# A nanobody against the molybdopterin synthase catalytic subunit

The starting design was a 126-residue nanobody whose CDR1 and CDR3 loops lay against an acidic loop and the adjoining helix of the molybdopterin synthase catalytic subunit.

Target sequence: MVIKIVEKDDEYYEIQDLVDSLKKDKKIDESGAIFTFEGFVRGTEKSNEGEKIVDKMILTTPNKEKAQKDLEKIAESVKIKYGIFRVAIIHFIGEFYTGDPLFLTAVLGPHRNETLDALKEVIERTKFDVEFKKEEISSTGTKIIMAGG

Starting nanobody: EVQLVESGGGLVQAGDSLRLSCTASGRLFRRRRMAWFRQAPGKEREFVSVINTGSGSTDYADSVRGRFSISADSAKNTVYLQMNSLKPEDTAVYYCAVMRNLADESEYGEEDVYHWGQGTQVTVSS

Predicted starting complex, target first:
């Protein structure tokens, strides 16, 4: 099972890497669905003051080991809850520019309904249950925006 | 721009040494697992050596273990294959490769390659 938090400038992965890894699973003959999700950095953000252009985004975690364990816990609980076979997660941290991949996940399961539900829960719990701190730097000025879902 | 460029091939005599280099774009190099494969005339392409440039972990095919050494210079996005005690049976086109594998060090097949270099010829005469 691939569950990783990686520095963006140290390692590079794509969604296809996760798909390829899942298709090598020993339960592939029982499998009928893979769903994938890629979160990536947006070039603009809306605020109370209107739309702004985002030049750079910085994502950190105060405790990488805890964040890693939280991701593993999410993956394991989702496998049991939905009866799916594997969850793969690669979450990047560091400095990002528009379009950079931020979060890659894929799930392998027997049928489409439970596999899709599993993906949705992985995405939501990663966003809200794992501690990340986000800062955005815009072309109209430098702002520090606290992390939040 | 995605590139993977080998150099250092040539004609040598049995017993000689030769060092191959492979330079990757930053994006390819950050996939971390880089390997050498080779293809002798009339044969299928076979694994030679792999390095994880993040951990430093290495592995070798049995036919070259103890004679070949793989290393990396991360500042230059380059991996090297030092080939010592060369034999005529080492004659092949040597390919640099970037691997797809995420976690499993035992997967060294052609199907696991993300990107191939163009190859460099090594010829070992007796």
């Amino acid at each position: 099972m691939v569950i990783k938090i990686v520095e963006k400038d140290d390692e590079y992965y794509e969604i296809q890497d996760l798909v390829d890894s899942l298709k090598k699973d020993k339960k592939i003959d029982e499998s009928g669905a893979i769903f994938t999700f890629e979160g990536f950095v947006r070039g603009t953000e809306k605020s109370n003051e209107g739309e702004k252009i985002v030049d750079k985004m910085i994502l950190t975690t105060p405790n990488k080991e805890k964040a890693q364990k939280d991701l593993e816990k999410i993956a394991e609980s989702v496998k049991i809850k939905y009866g799916i076979f594997r969850v793969a997660i690669i979450h990047f941290i560091g400095e990002f520019y528009t379009g950079d991949p931020l979060f890659l996940t894929a799930v392998l399961g027997p049928h489409r309904n439970e596999t899709l539900d599993a993906l949705k829960e992985v995405i939501e719990r990663t966003k809200f249950d794992v501690e990340f701190k986000k800062e955005e730097i815009s072309s109209t000025g430098t702002k520090i925006i606290m992390a939040g879902g | 721009e995605v590139q993977l460029v080998e150099s250092g091939g040539g004609l040598v005599q049995a017993g000689d040494s030769l060092r191959l280099s492979c330079t990757a774009s930053g994006r390819l190099f950050r996939r971390r697992r880089m390997a050498w494969f080779r293809q002798a005339p009339g044969k299928e392409r076979e694994f030679v050596s792999v390095i994880n440039t993040g951990s430093g972990s290495t592995d070798y095919a049995d036919s070259v273990r103890g004679r070949f050494s793989i290393s990396a210079d991360s500042a230059k996005n380059t991996v090297y294959l030092q080939m010592n005690s060369l034999k005529p049976e080492d004659t092949a086109v040597y390919y640099c490769a970037v691997m797809r594998n995420l976690a499993d060090e035992s997967e060294y097949g052609e199907e696991d390659v993300y990107h191939w270099g163009q190859g460099t010829q090594v010829t070992v005469s007796s």

Numbering runs sequentially along each chain and follows no antibody scheme. In CDR1, Arg27, Arg30, Arg31 and Arg32 covered the target loop from Asp9 to Tyr12, and Arg31 also formed a salt bridge with target Asp17. In CDR3, Leu102 rested against target Val2, Tyr13 and Asp17. Binder Arg100 and Asp112 paired with target Asp20 and Lys24, respectively, while binder Tyr114 hydrogen-bonded to target Glu14.

All structures here were computed, and every statement about binding is a prediction from a modeled interface, not a measurement. Each mutant was built on the best design so far, called the template.

## Asparagine 101 to proline and serine 106 to aspartate

Changing asparagine 101 to proline and serine 106 to aspartate in CDR3 was predicted to be helpful, and both replacements entered the template. Asn101 had only grazed target Lys24, whereas Pro101 lay against target Tyr13 and Asp17. Position 106 made no lasting contact in either form, and binder Tyr114 lost its packing against target Glu14. The proline ring's fit may explain the gain, but neither replacement was tested alone.

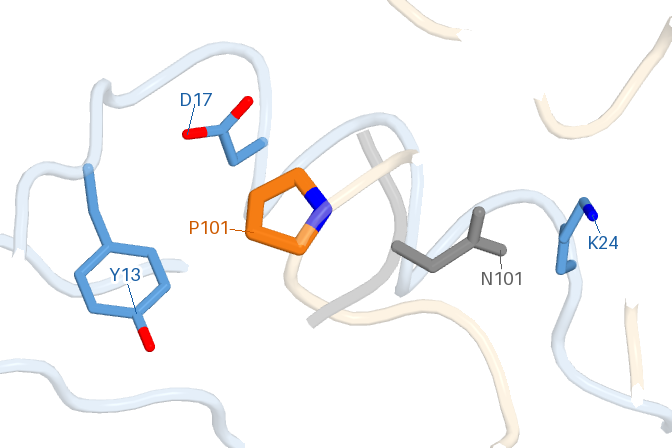
Asparagine 101 to proline, with the old side chain gray, the new one orange, and target Tyr13, Asp17 and Lys24 blue. Throughout, dashed lines are the polar contacts of just the one model drawn; only those that persist from model to model count as bonds in the text.

## Arginine 30 to isoleucine and arginine 31 to methionine

Arginine 30 to isoleucine with arginine 31 to methionine gave a large predicted loss. Arg30 had lain along target Asp9 to Tyr12, with a backbone hydrogen bond to Tyr12, while Arg31 had touched that tyrosine and paired with target Asp17. The mutant could not be placed reliably, plausibly because two positive charges facing an acidic surface were gone.

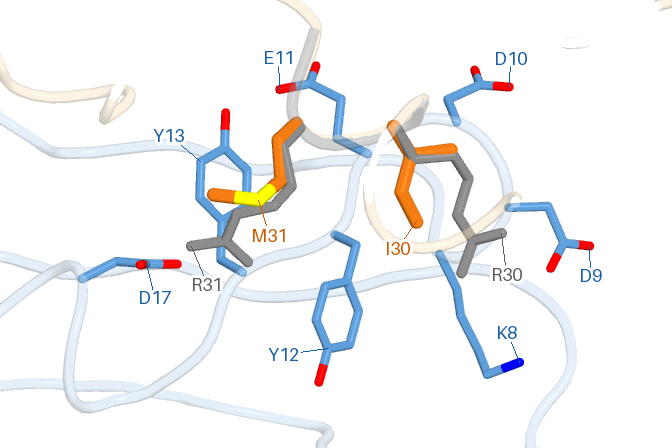
Arginine 30 to isoleucine and arginine 31 to methionine, laid onto the template's pose beside target Lys8 to Tyr13 and Asp17.

## Arginine 31 to valine and glutamate 107 to tyrosine

Predicted affinity decreased sharply with arginine 31 to valine and glutamate 107 to tyrosine. In the template, these residues formed salt bridges with target Asp17 and Lys24, respectively. Neither new side chain carried a charge, and no dependable pose emerged.

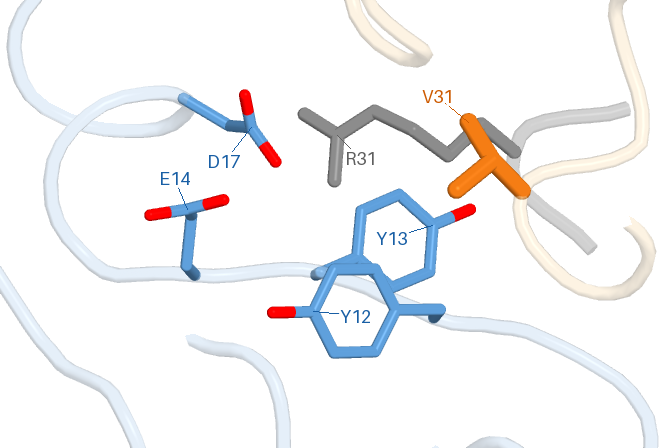
Arginine 31 to valine, near target Tyr12, Tyr13, Glu14 and Asp17.

## Arginine 100 to lysine

Arginine 100 to lysine brought a predicted gain and was carried forward. Although Arg100 had paired with target Asp20 at the start, in the template it sat near the like charge of target Lys24. The shorter lysine restored the Asp20 salt bridge, apparently trading repulsion for attraction.

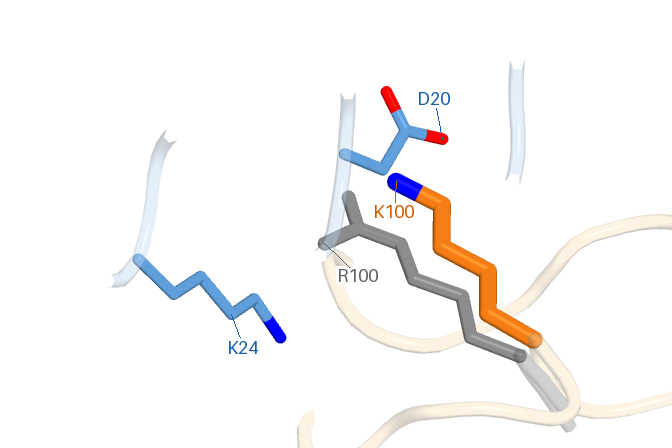
Arginine 100 to lysine, with target Asp20 and Lys24.

## Leucine 102 to alanine

Leucine 102 to alanine was predicted to be very harmful. The leucine had nestled among target Val2, Tyr13, Asp17, Leu18 and Ser21, where strand, loop and helix meet. The mutant had no reliable pose, suggesting that a methyl group was too small for this partly hydrophobic patch.

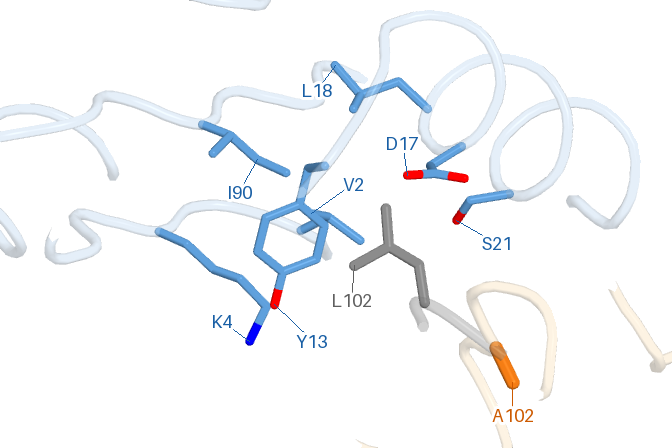
Leucine 102 to alanine, laid onto the template's pose among target Val2, Tyr13, Asp17, Leu18 and Ser21.

## Arginine 31 to glycine and tyrosine 114 to proline

Combining arginine 31 to glycine with tyrosine 114 to proline produced a large predicted loss. Arg31 had engaged target Tyr12 and Asp17, while Tyr114 only brushed target Glu14. The mutant's placement was uncertain. Glycine could not supply the salt bridge, and proline may also have distorted the base of CDR3.

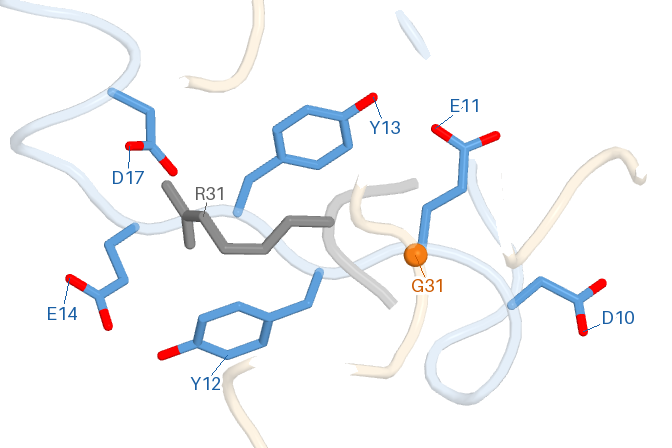
Arginine 31 to glycine, beside target Asp10 to Glu14 and Asp17.

## Glycine 54 to leucine

With glycine 54 to leucine, predicted affinity increased, and this mutant became the template. The CDR2 glycine had made no stable contact, but leucine reached target Glu11. It probably added buried surface against the nonpolar part of that glutamate.

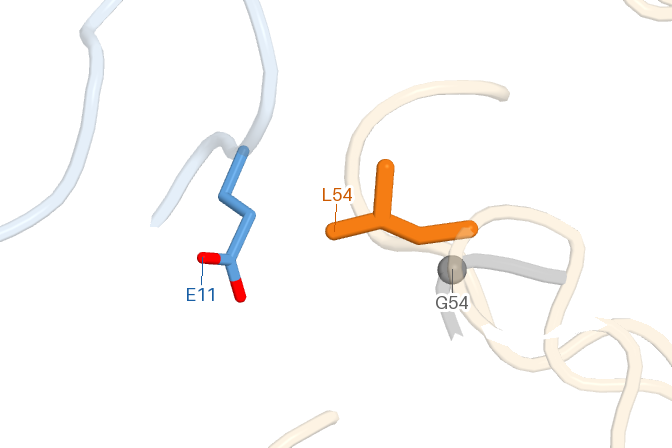
Glycine 54 to leucine, next to target Glu11.

## Leucine 102 to asparagine

Leucine 102 to asparagine greatly decreased predicted affinity. The leucine's contacts with target Val2, Tyr13, Asp17, Leu18 and Ser21 gave way to an unresolved pose. Asparagine is close to leucine in size but polar, so this site seemed to need hydrophobic character as well as bulk.

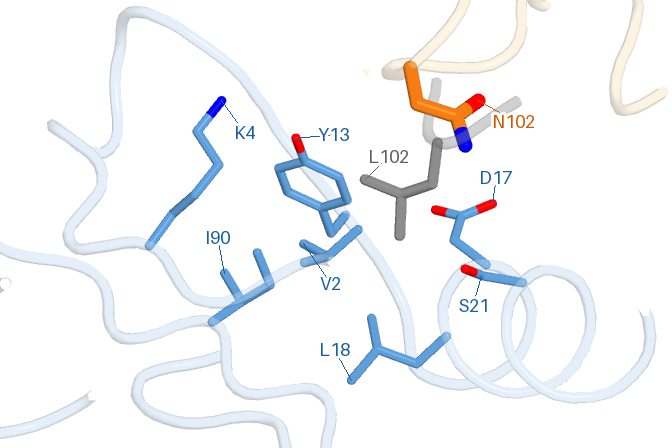
Leucine 102 to asparagine, among target Val2, Tyr13, Asp17, Leu18 and Ser21.

## Arginine 32 to serine

Arginine 32 to serine was predicted to be harmful, so the template stood. Arg32 had donated a hydrogen bond to the backbone of target Asp10. Serine made no persistent contact, presumably being too short to span the gap.

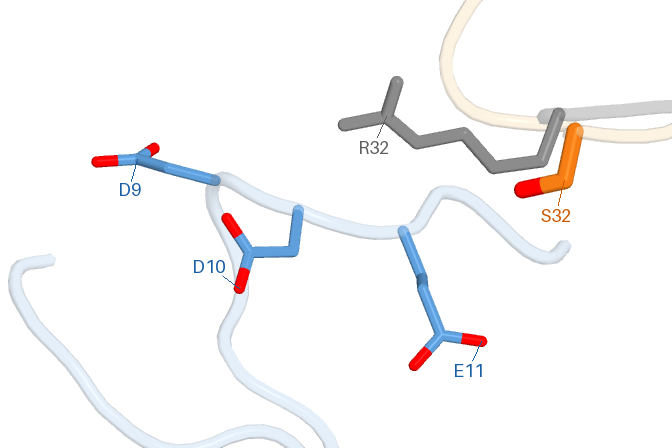
Arginine 32 to serine, with target Asp9, Asp10 and Glu11.

## Arginine 30 to lysine

Arginine 30 to lysine was predicted to be harmless but offered no clear gain, and the template kept arginine. Lysine preserved the backbone hydrogen bond with target Tyr12 and the packing against Asp9 and Glu11. It exchanged packing on target Asp10 for Tyr12 and added a hydrogen bond to the Asp9 backbone. Either long, positive side chain appeared to suit this acidic loop.

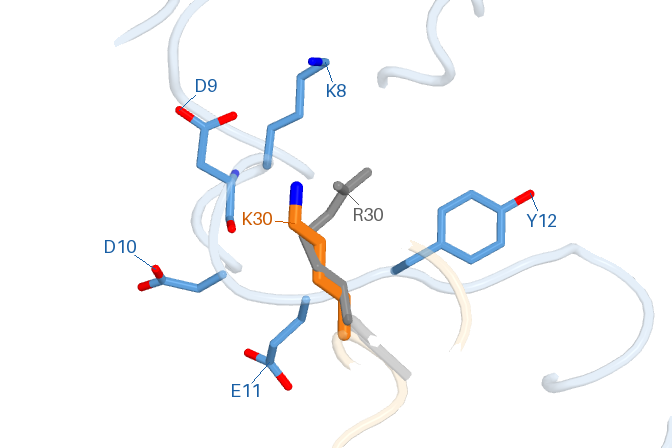
Arginine 30 to lysine, along target Lys8 to Tyr12.

## Arginine 31 to histidine and glutamate 107 to alanine

Together, arginine 31 to histidine and glutamate 107 to alanine caused a large predicted loss. His31 leaned on target Tyr12 but lacked arginine's salt bridge with Asp17, and Ala107 gave up the bridge to target Lys24. Ring packing apparently could not make up for the missing charge pairs, whose separate costs remained unknown.

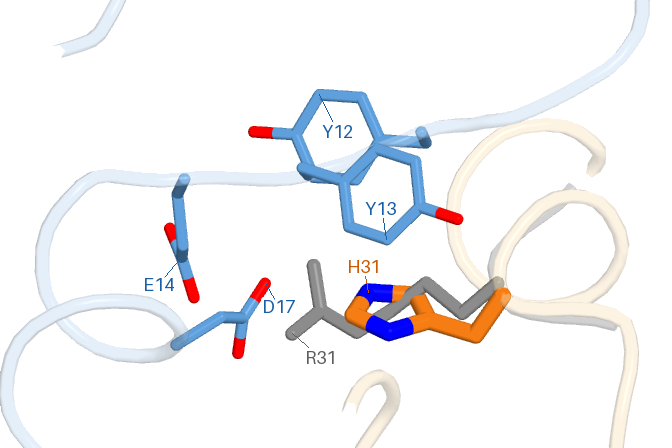
Arginine 31 to histidine, near target Tyr12, Tyr13, Glu14 and Asp17.

## Arginine 31 to tyrosine

Arginine 31 to tyrosine, made alone, was predicted to be very harmful. It removed the charge that had paired with target Asp17, and the nanobody found no convincing pose. A large neutral ring seemed a poor substitute opposite this aspartate.

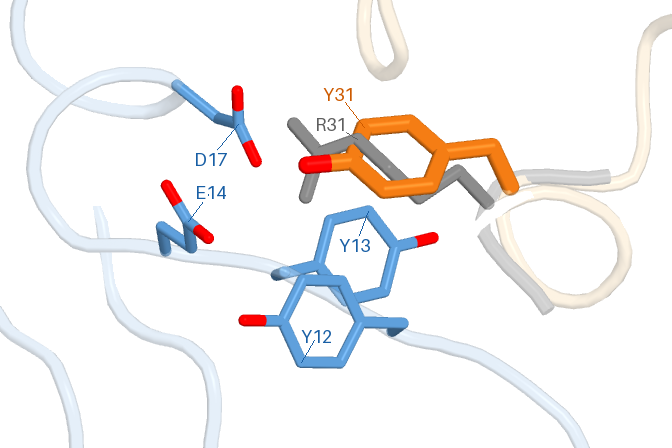
Arginine 31 to tyrosine, with target Tyr12, Tyr13, Glu14 and Asp17.

## Arginine 31 to lysine and serine 55 to aspartate

Arginine 31 to lysine with serine 55 to aspartate increased predicted affinity, and both joined the template. Lys31 kept the salt bridge with target Asp17 and regained contact with Tyr12, while binder Tyr114 again lay against target Glu14. Position 55 in CDR2 had no stable contact before or after. Keeping the charge probably made lysine acceptable, but the gain could not be assigned to either replacement.

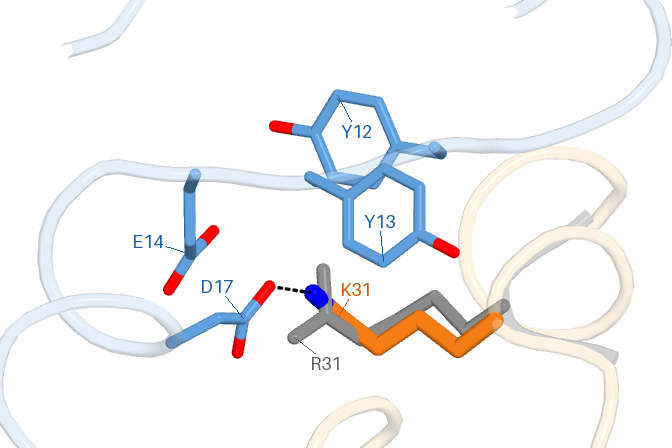
Arginine 31 to lysine, beside target Tyr12, Tyr13, Glu14 and Asp17.

## Alanine 103 to isoleucine

Alanine 103 to isoleucine left predicted affinity about the same and was not kept. Unlike alanine, isoleucine reached target Lys24. Meanwhile, binder Leu102 swapped packing against target Ser21 for a backbone hydrogen bond, and binder Tyr114 lost its packing with target Glu14. These shifts may have canceled out.

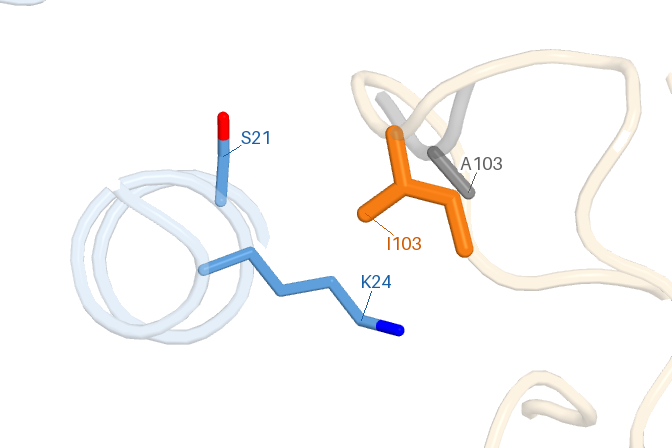
Alanine 103 to isoleucine, with target Ser21 and Lys24.

## Proline 101 to tyrosine

Proline 101 to tyrosine led to a large predicted loss. Proline had sat against target Tyr13 and Asp17, whereas tyrosine lay farther along the helix, on Asp20 and Lys24. Binder Lys100 also stopped packing against target Asp20, so the larger ring may have crowded its neighbor while vacating proline's site.

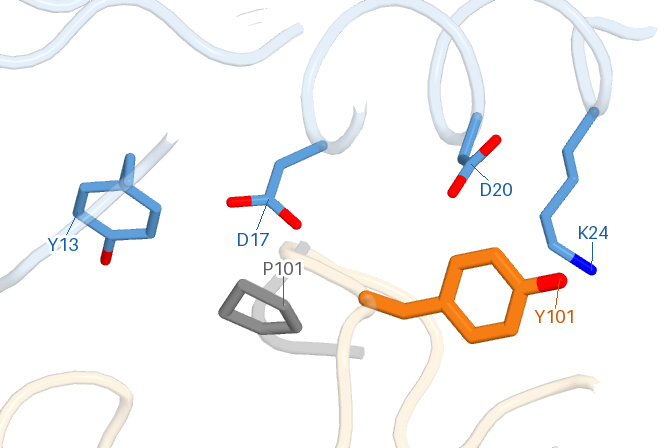
Proline 101 to tyrosine, near target Tyr13, Asp17, Asp20 and Lys24.

## Lysine 31 to threonine

Lysine 31 to threonine steeply decreased predicted affinity. Lysine had touched target Tyr12 and paired with Asp17, but the mutant could not be positioned with confidence. Threonine probably lacked both the reach and the charge.

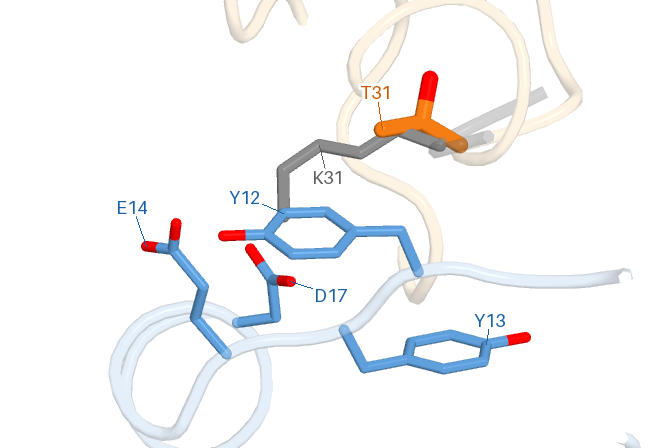
Lysine 31 to threonine, with target Tyr12, Tyr13, Glu14 and Asp17.

## The replacements carried forward

The best design combined arginine 31 to lysine, glycine 54 to leucine, serine 55 to aspartate, arginine 100 to lysine, asparagine 101 to proline and serine 106 to aspartate. It showed a large predicted gain over the start, with moderate confidence in its modeled interface.

Final nanobody: EVQLVESGGGLVQAGDSLRLSCTASGRLFRKRRMAWFRQAPGKEREFVSVINTLDGSTDYADSVRGRFSISADSAKNTVYLQMNSLKPEDTAVYYCAVMKPLADEDEYGEEDVYHWGQGTQVTVSS

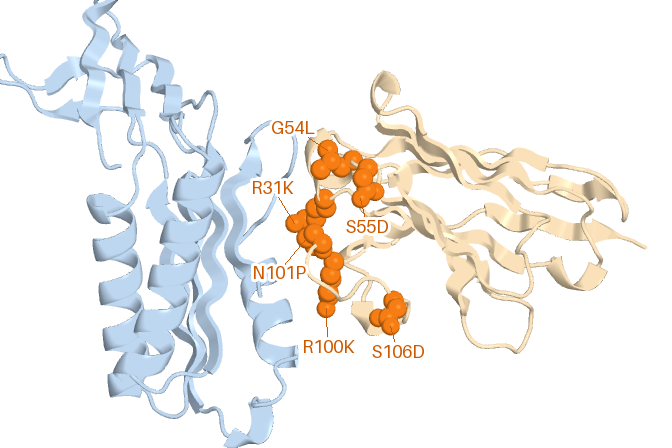
The final complex, with the target pale blue, the binder pale orange and side chains that differ from the start as orange spheres.

## What this target wants from a binder

The predictions favored long, positive CDR1 side chains against the target's acidic surface. Binder position 31 accepted only arginine or lysine among the residues tried, both pairing with target Asp17. Either also served at position 30, and arginine outperformed serine at 32. In CDR2, leucine at 54 added useful contact with target Glu11.

In CDR3, the predictions favored hydrophobic Leu102 against target Val2, Tyr13 and Leu18, compact Pro101 beside it, and Lys100 opposite target Asp20. Binder Glu107 and Asp112 paired with target Lys24, though their individual value was not isolated. The replacements to avoid were neutral residues at binder position 31, small or polar ones at 102, and a bulky aromatic at 101.